# Lab Notes: A Nanobody on the Helix End and Glycine Loop of YerC/YecD

The chemical problem here is a small site with mixed demands. A helix end offers aromatic rings and a positive charge, and the loop beside it is mostly glycine and alanine, with little side chain to grip and much exposed backbone. Another positive charge sits near the chain's start, and a negative one lies beyond the loop. A binder must satisfy all of these at once.

The target is the TrpR-like protein YerC/YecD from Bacillota, and the binder is a nanobody. Every structure and every effect on binding described here is computed; however plausible, none has been measured.

Target sequence: MKELLANRETRQLLEAVLQLHSIDEAAAFFADIGTVAELKSLAQRLEVARLLKSNATYAQIEALTGASTATISRVKRFLQYGAGGYELILPRLPE

Starting nanobody: QVQLQESGGGLVQPGGSLRLSCAASGFTFSDAHMRWYRQAPGEEREFVAFINDGGGLTNYADSVKGRFTISRDNGKNTLYLQMNSLKPEDTAVYFCVAILTPDDPSWGQGTQVTVSS

Co-folded model of the target and the binder:
């Protein structure tokens, strides 16, 4: 984590994210900088994390999101032992 | 080799306070995210608190919010947990966990906290 924040370009990207103030602004920025596949993959991981926090089973998560078992296990590991990003953001999101 | 040694546990009355410490060695402490977990007899390990590598981001389990404060001193390679307003439900073995990568968390041996009326 510390090494990633020391990278000037990475820090600049994070600063740009902090300047987004609406869903329309975020959609425009991510549509320009990312691919549809990249955005879908990130969205899938976030939904997997939400479902794991609500105690959904792996079978339920696979059915609802299409995520593989490997993806679900990786998200669970980061929910438990990651940088705290999922735990920070999930309670802030609208239902 | 990562080494984590917890201390500061003990017996305390309800409403009391304890401060846990975790001395770290064998890795660059300032590169690790740190967590406290706890385990009561017959229970699974439970998340207590998180602090990121720089100390700028913290998070707590709902059961301890407002009563517990996680902190770190990267100059002393030490993680802390200040526990106030202790309840019998807080009785558990408390574990220091160092995370350089989510794939390989390192666990201390734990320190016992007993809150008894």
């Amino acid at each position: 984590m510390k090494e990633l924040l020391a990278n000037r370009e990475t820090r600049q990207l994070l600063e740009a994210v902090l300047q987004l103030h609406s869903i329309d602004e975020a959609a425009a920025f991510f549509a320009d900088i990312g691919t549809v596949a990249e955005l879908k993959s990130l969205a899938q991981r976030l939904e997997v994390a939400r479902l794991l926090k609500s105690n959904a089973t792996y079978a339920q998560i696979e059915a609802l999101t299409g995520a593989s078992t490997a993806t679900i296990s990786r998200v669970k590991r980061f929910l438990q032992y990651g940088a705290g990003g999922y735990e920070l953001i999930l309670p802030r999101l609208p239902e | 080799q990562v080494q984590l040694q917890e201390s500061g546990g003990g017996l305390v009355q309800p409403g009391g306070s304890l401060r846990l410490s975790c001395a770290a060695s064998g890795f660059t402490f300032s590169d690790a995210h740190m967590r406290w977990y706890r385990q009561a007899p017959g229970e699974e390990r439970e998340f207590v608190a998180f602090i990121n590598d720089g100390g700028g981001l913290t998070n707590y389990a709902d059961s301890v919010k407002g009563r517990f404060t996680i902190s770190r001193d990267n100059g002393k390679n030490t993680l802390y947990l200040q526990m106030n307003s202790l309840k019998p439900e807080d009785t558990a073995v408390y574990f220091c966990v160092a995370i350089l990568t989510p794939d390989d968390p390192s666990w201390g041996q734990g320190t016992q906290v007993t809150v008894s009326s």

Residues are numbered sequentially along each chain. On the target, the helix end carries Arg77, Phe78 and Tyr81, the loop runs through Gly82, Ala83 and Gly84, and Met1, Lys2, Glu87 and Leu88 lie around it. The starting nanobody is the first template, and each trial is compared with the template of the moment.

## CDR3 over the helix end

Trial 1 makes the mutation Pro102→Glu, which is predicted to impair binding, so the template stays. In the template, the binder's Pro102 lies against the target's Arg77, Phe78 and Tyr81. The model cannot place Glu102 reliably. Glutamate might be expected to suit Arg77, but its charge is probably a poor match for the two aromatic rings.

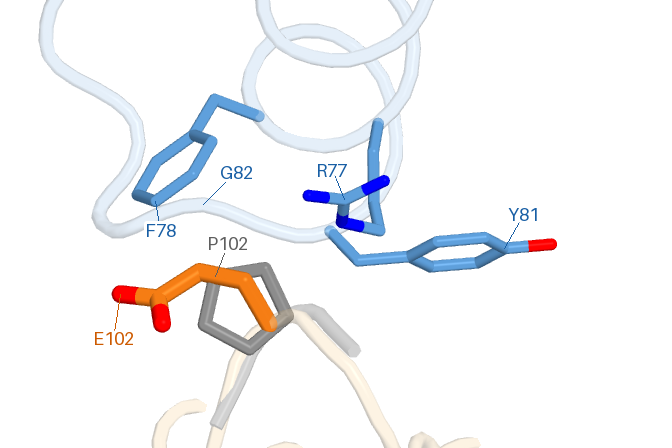
Close-up of Pro102→Glu, with the old side chain in gray, the new one in orange and the target's Arg77, Phe78, Tyr81 and Gly82 in blue. Each close-up shows one of several predicted models, with close polar atoms joined by dashes; the text counts only contacts that most of the models share.

Trial 2 combines Ser30→Asn + Pro102→Tyr. The pair is predicted to bind far worse, and the template is kept. The binder's Ser30 makes only slight contact with the target's Lys2, while Pro102 covers the same three helix residues as before. Neither new side chain is placed reliably. Tyrosine's bulk may be hard to fit at 102, but the two mutations are not separated.

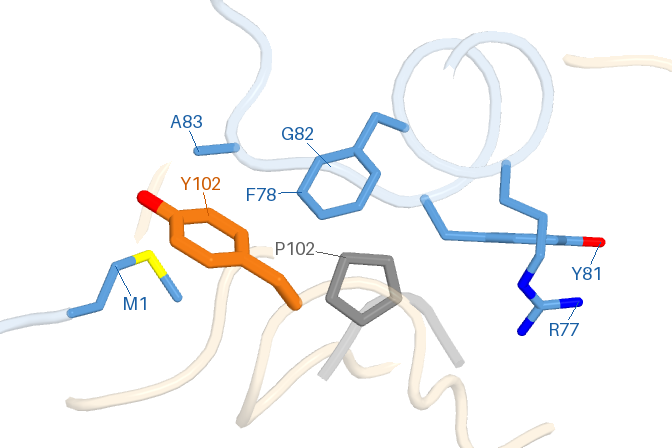
Close-up of Pro102→Tyr, with the target's Met1, Arg77, Phe78, Tyr81, Gly82 and Ala83.

## CDR1 and CDR2 around the glycine loop

Trial 3 combines His33→Asn + Pro105→Val, computed to be neutral overall; the template does not change. The binder's His33 rests on the target's Ala83, whereas Asn33 only grazes Gly82 and Ala83. Val105 keeps Pro105's contact with the target's Tyr81. Elsewhere, the binder's Arg35 gains a hydrogen bond to the backbone of Leu79, and its Tyr37 loses its packing on Tyr81. These small exchanges may offset one another.

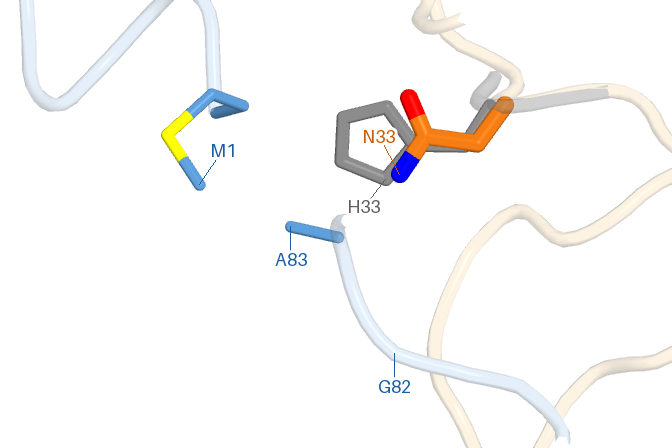
Close-up of His33→Asn, with the target's Met1, Gly82 and Ala83.

Trial 4 tests Asp53→Glu, and the calculation finds no real difference, so the template remains. Both side chains lie against the target's Met1. The mutation keeps the negative charge and adds only a little length, which probably explains the even result.

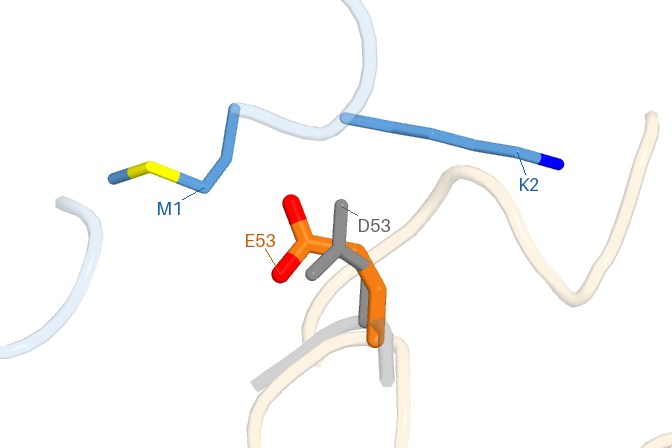
Close-up of Asp53→Glu, with the target's Met1 and Lys2.

Trial 5 makes the mutation Phe50→Leu, which is predicted to improve binding and becomes the template. The binder's Phe50 covers the target's Ala83 and Gly84; Leu50 keeps only the Gly84 contact. Meanwhile the binder's Arg35 gains a hydrogen bond to the backbone of Leu79 and packing on Tyr81. A smaller nonpolar side chain may simply suit this shallow loop better.

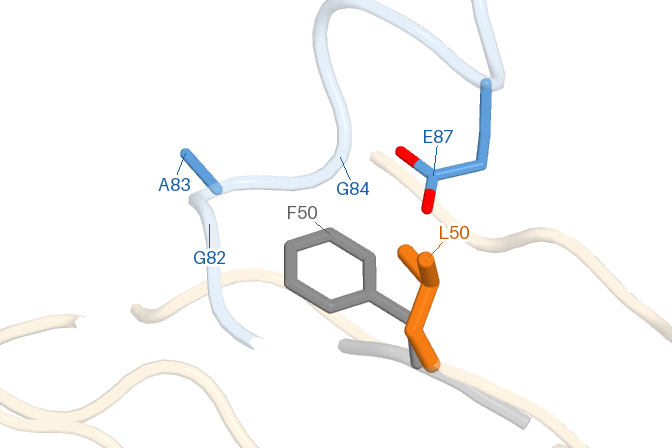
Close-up of Phe50→Leu, with the target's Gly82, Ala83, Gly84 and Glu87.

## Charges facing Lys2 and Glu87

Trial 6 brings together Ser30→Asp + Arg35→Ile + Asp53→Arg + Leu57→Thr. The set is strongly disfavored by the calculation, and the template stands. In it, the binder's Arg35 bonds to the backbone of the target's Leu79, Gln80 and Gly82, lies against Tyr81 and pairs with the charge of Glu87. Ser30 hydrogen-bonds to Lys2, Asp53 lightly touches Met1 and Lys2, and Leu57 rests on Gly84 and Leu88. None of the replacements is placed reliably. Isoleucine cannot replace arginine's charge or hydrogen bonds, a likely handicap, though the four effects cannot be told apart.

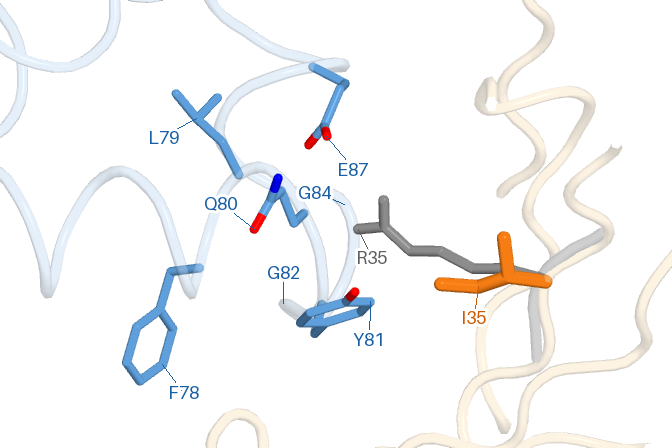
Close-up of Arg35→Ile laid onto the earlier design's pose, with the target's Phe78, Leu79, Gln80, Tyr81, Gly82, Gly84 and Glu87.

Trial 7 pairs Asp31→Ile + Pro105→Gly, and is predicted to bind far worse. The template is unchanged. The binder's Asp31 forms a salt bridge with the target's Lys2, and Pro105 lies against Tyr81. Isoleucine has no charge to offer Lys2 and glycine has no side chain to cover Tyr81, so either change could plausibly hurt. Neither is isolated, and the new contacts cannot be read with confidence.

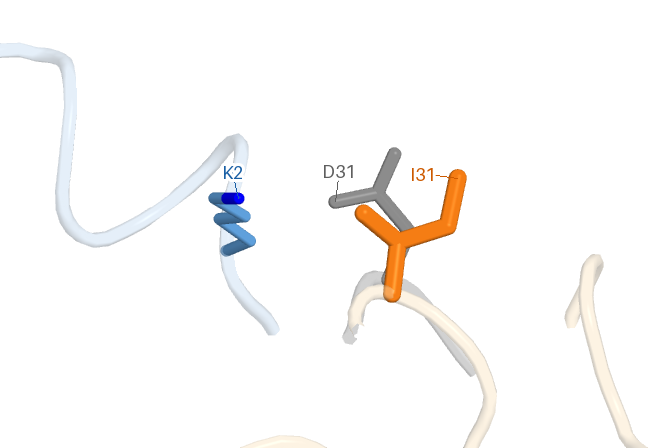
Close-up of Asp31→Ile, with the target's Lys2.

## CDR3 beside Tyr81

Trial 8 tests Pro105→Val alone, with an outcome computed to be about even; the template stays. Valine, like proline, rests on the target's Tyr81. The binder's His33 loses its contact with Met1, and its Tyr37 loses its packing on Tyr81. One compact nonpolar side chain replaces another, which fits the lack of change.

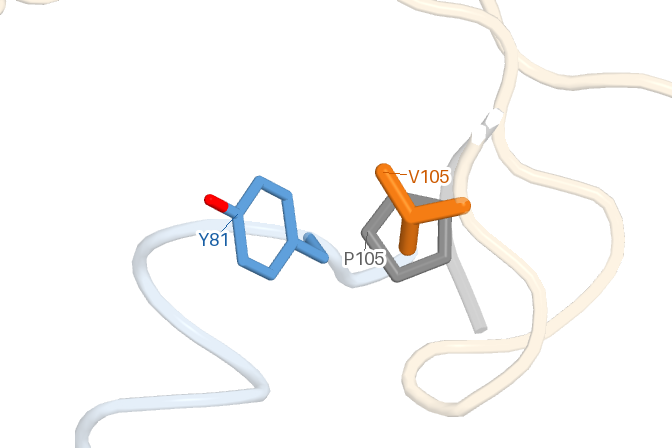
Close-up of Pro105→Val, with the target's Tyr81.

Trial 9 makes the mutation Pro102→Val. It is favored by the calculation and becomes the template. Val102 keeps proline's contacts with the target's Arg77, Phe78 and Tyr81, and its backbone adds a hydrogen bond to Arg77. The binder's Arg35 also gains packing on Gln80, while Tyr37 loses its packing on Tyr81. A compact, nonpolar side chain probably suits this partly aromatic surface.

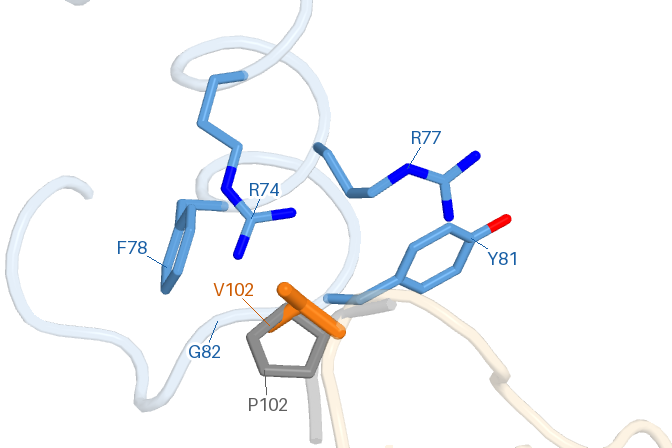
Close-up of Pro102→Val, with the target's Arg74, Arg77, Phe78, Tyr81 and Gly82.

## CDR2 from Met1 to Leu88

Trial 10 combines His33→Asn + Asn52→Val. The pair is predicted to improve binding, and it is carried forward as the template. The binder's Asn33 touches the target's Met1 and Ala83 more lightly than His33 did, but Val52 now lies against both, where Asn52 only brushed Ala83. The binder's Asp53 gains a backbone contact at Met1 and packing on Lys2. Leu50 shifts from Gly84 to Ala83, Leu57 leaves Gly84, and Arg35 loses its packing on Gln80. Nonpolar valine beside Met1 and Ala83 is a plausible source of the gain, but the pair is not separated.

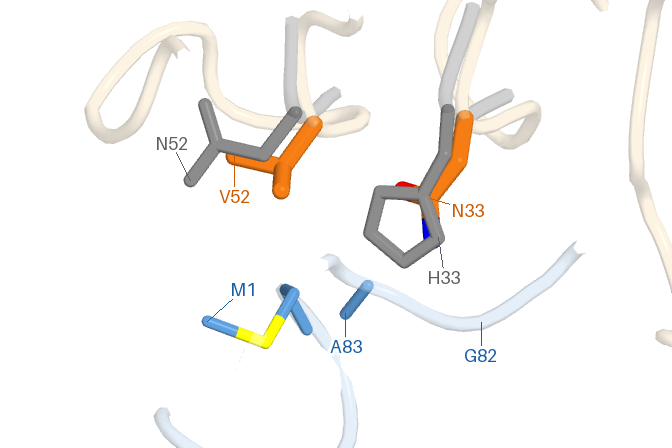
Close-up of His33→Asn + Asn52→Val, with the target's Met1, Gly82 and Ala83.

Trial 11 tests Asn59→Tyr, computed to be neutral, and the template stays. The binder's Asn59 makes slight contact with the target's Glu87 and Leu88. Tyr59 lies against both and hydrogen-bonds to the backbone of Glu87. The contacts do not explain why this fuller coverage brings no predicted gain.

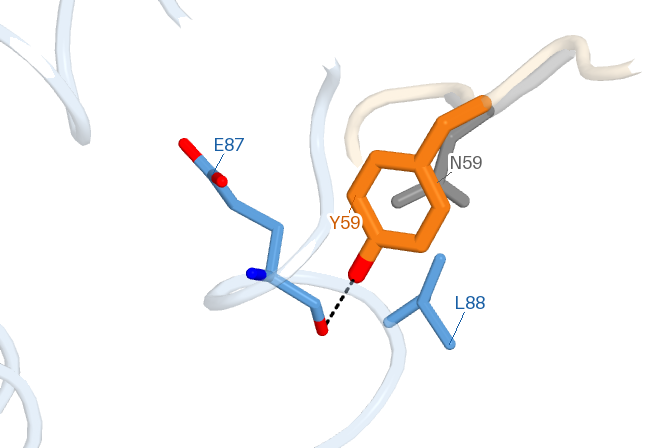
Close-up of Asn59→Tyr, with the target's Glu87 and Leu88.

## Arg35 and its surroundings

Trial 12 brings together Asn33→Ala + Arg35→Pro + Val102→Ile + Pro105→Met. The combination is predicted to bind far worse, leaving the template in place. There, the binder's Arg35 bonds to the backbone of the target's Leu79, Gln80 and Gly82 and lies against Tyr81. Val102 and Pro105 cover the helix end, and Asn33 lightly touches Met1 and Ala83. No replacement is placed reliably. Proline lacks arginine's charge and hydrogen-bonding side chain, a likely cost, but the blame cannot be divided.

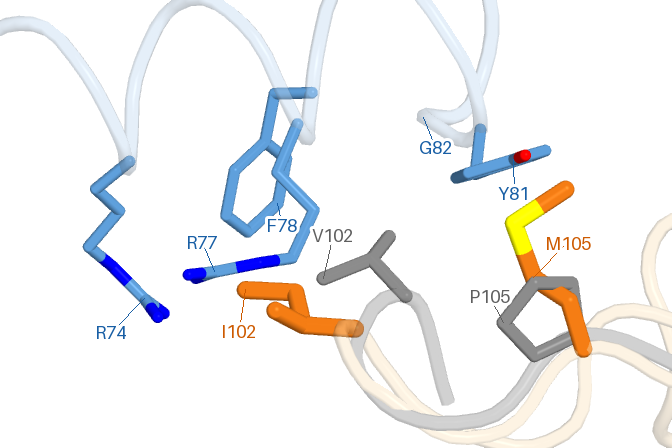
Close-up of Val102→Ile + Pro105→Met laid onto the earlier design's pose, with the target's Arg74, Arg77, Phe78, Tyr81 and Gly82.

Trial 13 tests Leu57→Phe, which makes no clear difference in the calculation; the template is kept. The binder's Leu57 only grazes the target's Ala83, whereas Phe57 rests on Gly84 and Leu88. The added contact does not show up as better predicted binding, and the contacts give no clear reason.

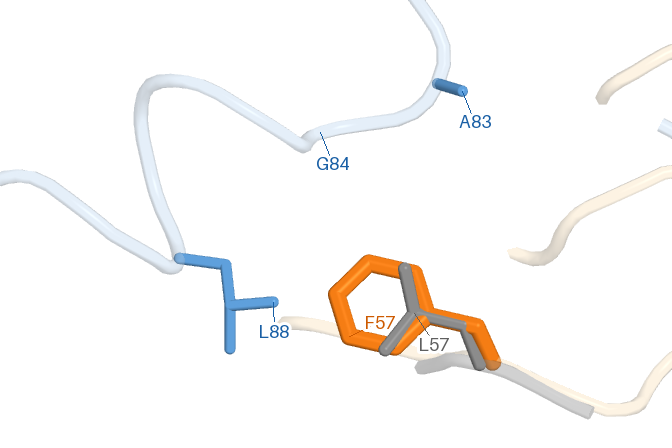
Close-up of Leu57→Phe, with the target's Ala83, Gly84 and Leu88.

Trial 14 pairs Asp31→Tyr + Arg35→Pro, computed to be highly unfavorable. The template remains. Its Asp31 forms a salt bridge with the target's Lys2, and its Arg35 holds the backbone of Leu79, Gln80 and Gly82. Neither replacement carries the charge it removes, which probably matters, but the model places neither reliably and the trial does not separate them.

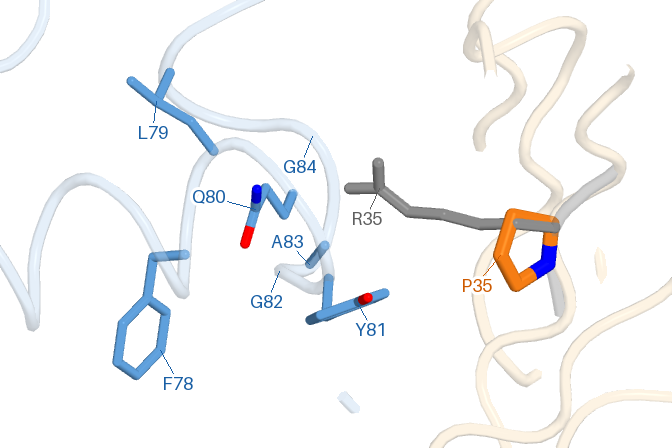
Close-up of Arg35→Pro laid onto the earlier design's pose, with the target's Phe78, Leu79, Gln80, Tyr81, Gly82, Ala83 and Gly84.

Trial 15 combines Arg35→Phe + Val102→Ala. It is predicted to impair binding severely, and the template does not change. Phenylalanine could in principle meet the target's Tyr81, but its side chain cannot hydrogen-bond to the loop's backbone as Arg35 does. Alanine would offer less surface than Val102 to Arg77, Phe78 and Tyr81. Both are plausible costs, unseparated, and the new contacts are unreliable.

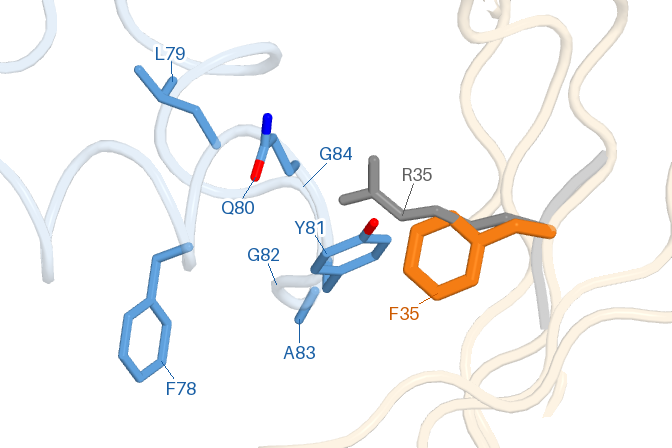
Close-up of Arg35→Phe laid onto the earlier design's pose, with the target's Phe78, Leu79, Gln80, Tyr81, Gly82, Ala83 and Gly84.

## The CDR2 edge by Glu87 and Leu88

Trial 16 brings together Ser30→Asp + Leu57→Trp + Asn59→Tyr + Pro105→Val. The set is predicted to bind better and becomes the template. The binder's Trp57 hydrogen-bonds to the backbone of the target's Ala83 and rests on Leu88; Tyr59 bonds to the backbone of Glu87 and covers Glu87 and Leu88. Asp30 keeps the backbone hydrogen bond to Lys2 but loses the side-chain one, and Val105 still lies against Tyr81. The binder's Trp107 gains a hydrogen bond to Tyr81, while Val52 loses Ala83. Asn59→Tyr and Pro105→Val were each neutral alone on earlier templates, so the gain may come from Trp57, Asp30 or the combination.

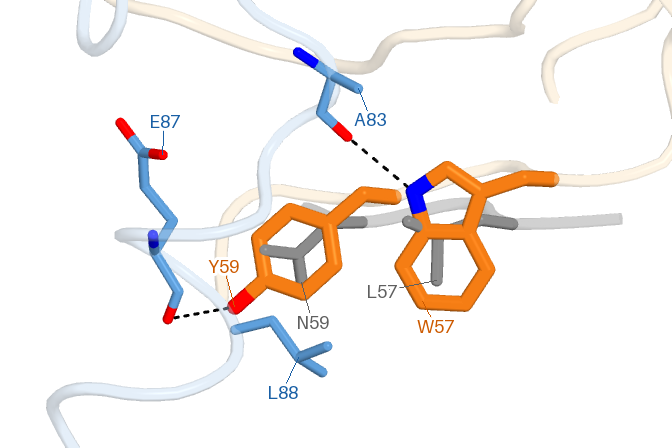
Close-up of Asn59→Tyr + Leu57→Trp, with the target's Ala83, Glu87 and Leu88.

Trial 17 tests Tyr59→Met, computed to be about equal, so the template stays. Met59 gives up tyrosine's hydrogen bond to the backbone of Glu87, but still covers the target's Glu87 and Leu88 and adds Gly84. Nonpolar contact may make up for the lost polar one.

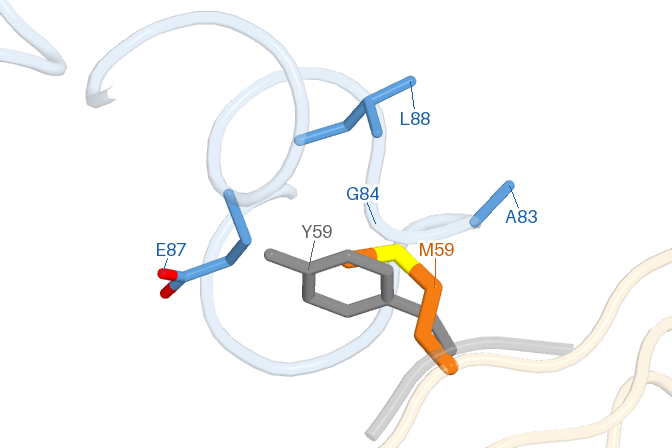
Close-up of Tyr59→Met, with the target's Ala83, Gly84, Glu87 and Leu88.

The best design is therefore the one from trial 16, predicted to bind far better than the starting nanobody.

Final nanobody: QVQLQESGGGLVQPGGSLRLSCAASGFTFDDANMRWYRQAPGEEREFVALIVDGGGWTYYADSVKGRFTISRDNGKNTLYLQMNSLKPEDTAVYFCVAILTVDDVSWGQGTQVTVSS

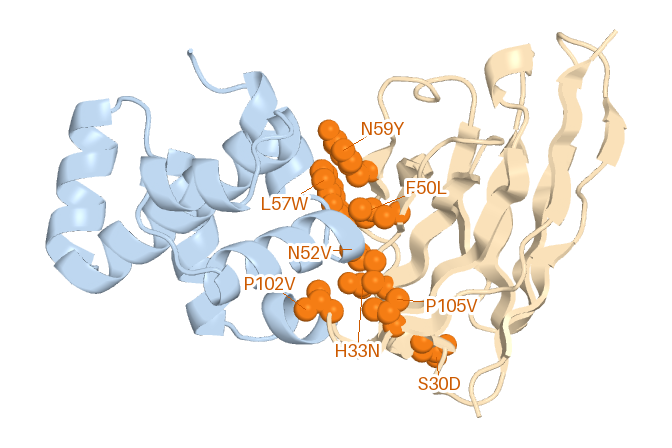
The whole final complex, with the target in pale blue, the binder in pale orange and the side chains that differ from the start as orange spheres.

## What this target wants from a binder

The predictions favor keeping arginine at binder position 35, where it reaches the backbone of Leu79, Gln80 and Gly82 and lies against Tyr81. Every trial that replaces it is predicted to bind far worse, though always alongside other mutations. Aspartate at 31 pairs with Lys2, and its uncharged replacements fare badly, again only in combinations. At 53, aspartate and glutamate are computed to be equivalent; arginine appears only in a strongly disfavored set.

Over the helix end, position 102 favors compact, nonpolar valine. Glutamate is disfavored there on its own, and tyrosine, isoleucine and alanine appear only in poor combinations. Position 105 accepts proline or valine against Tyr81.

Around the loop, leucine is favored over phenylalanine at 50, and valine at 52 is promising beside Met1, though tested only together with Asn33. At the outer edge, position 59 tolerates asparagine, tyrosine or methionine, while tryptophan at 57 belongs to a favorable set without proven credit of its own. The safest reading is to preserve the charged and backbone-bonding anchors, fit modest nonpolar side chains around them, and avoid placing a negative charge against the aromatic helix end.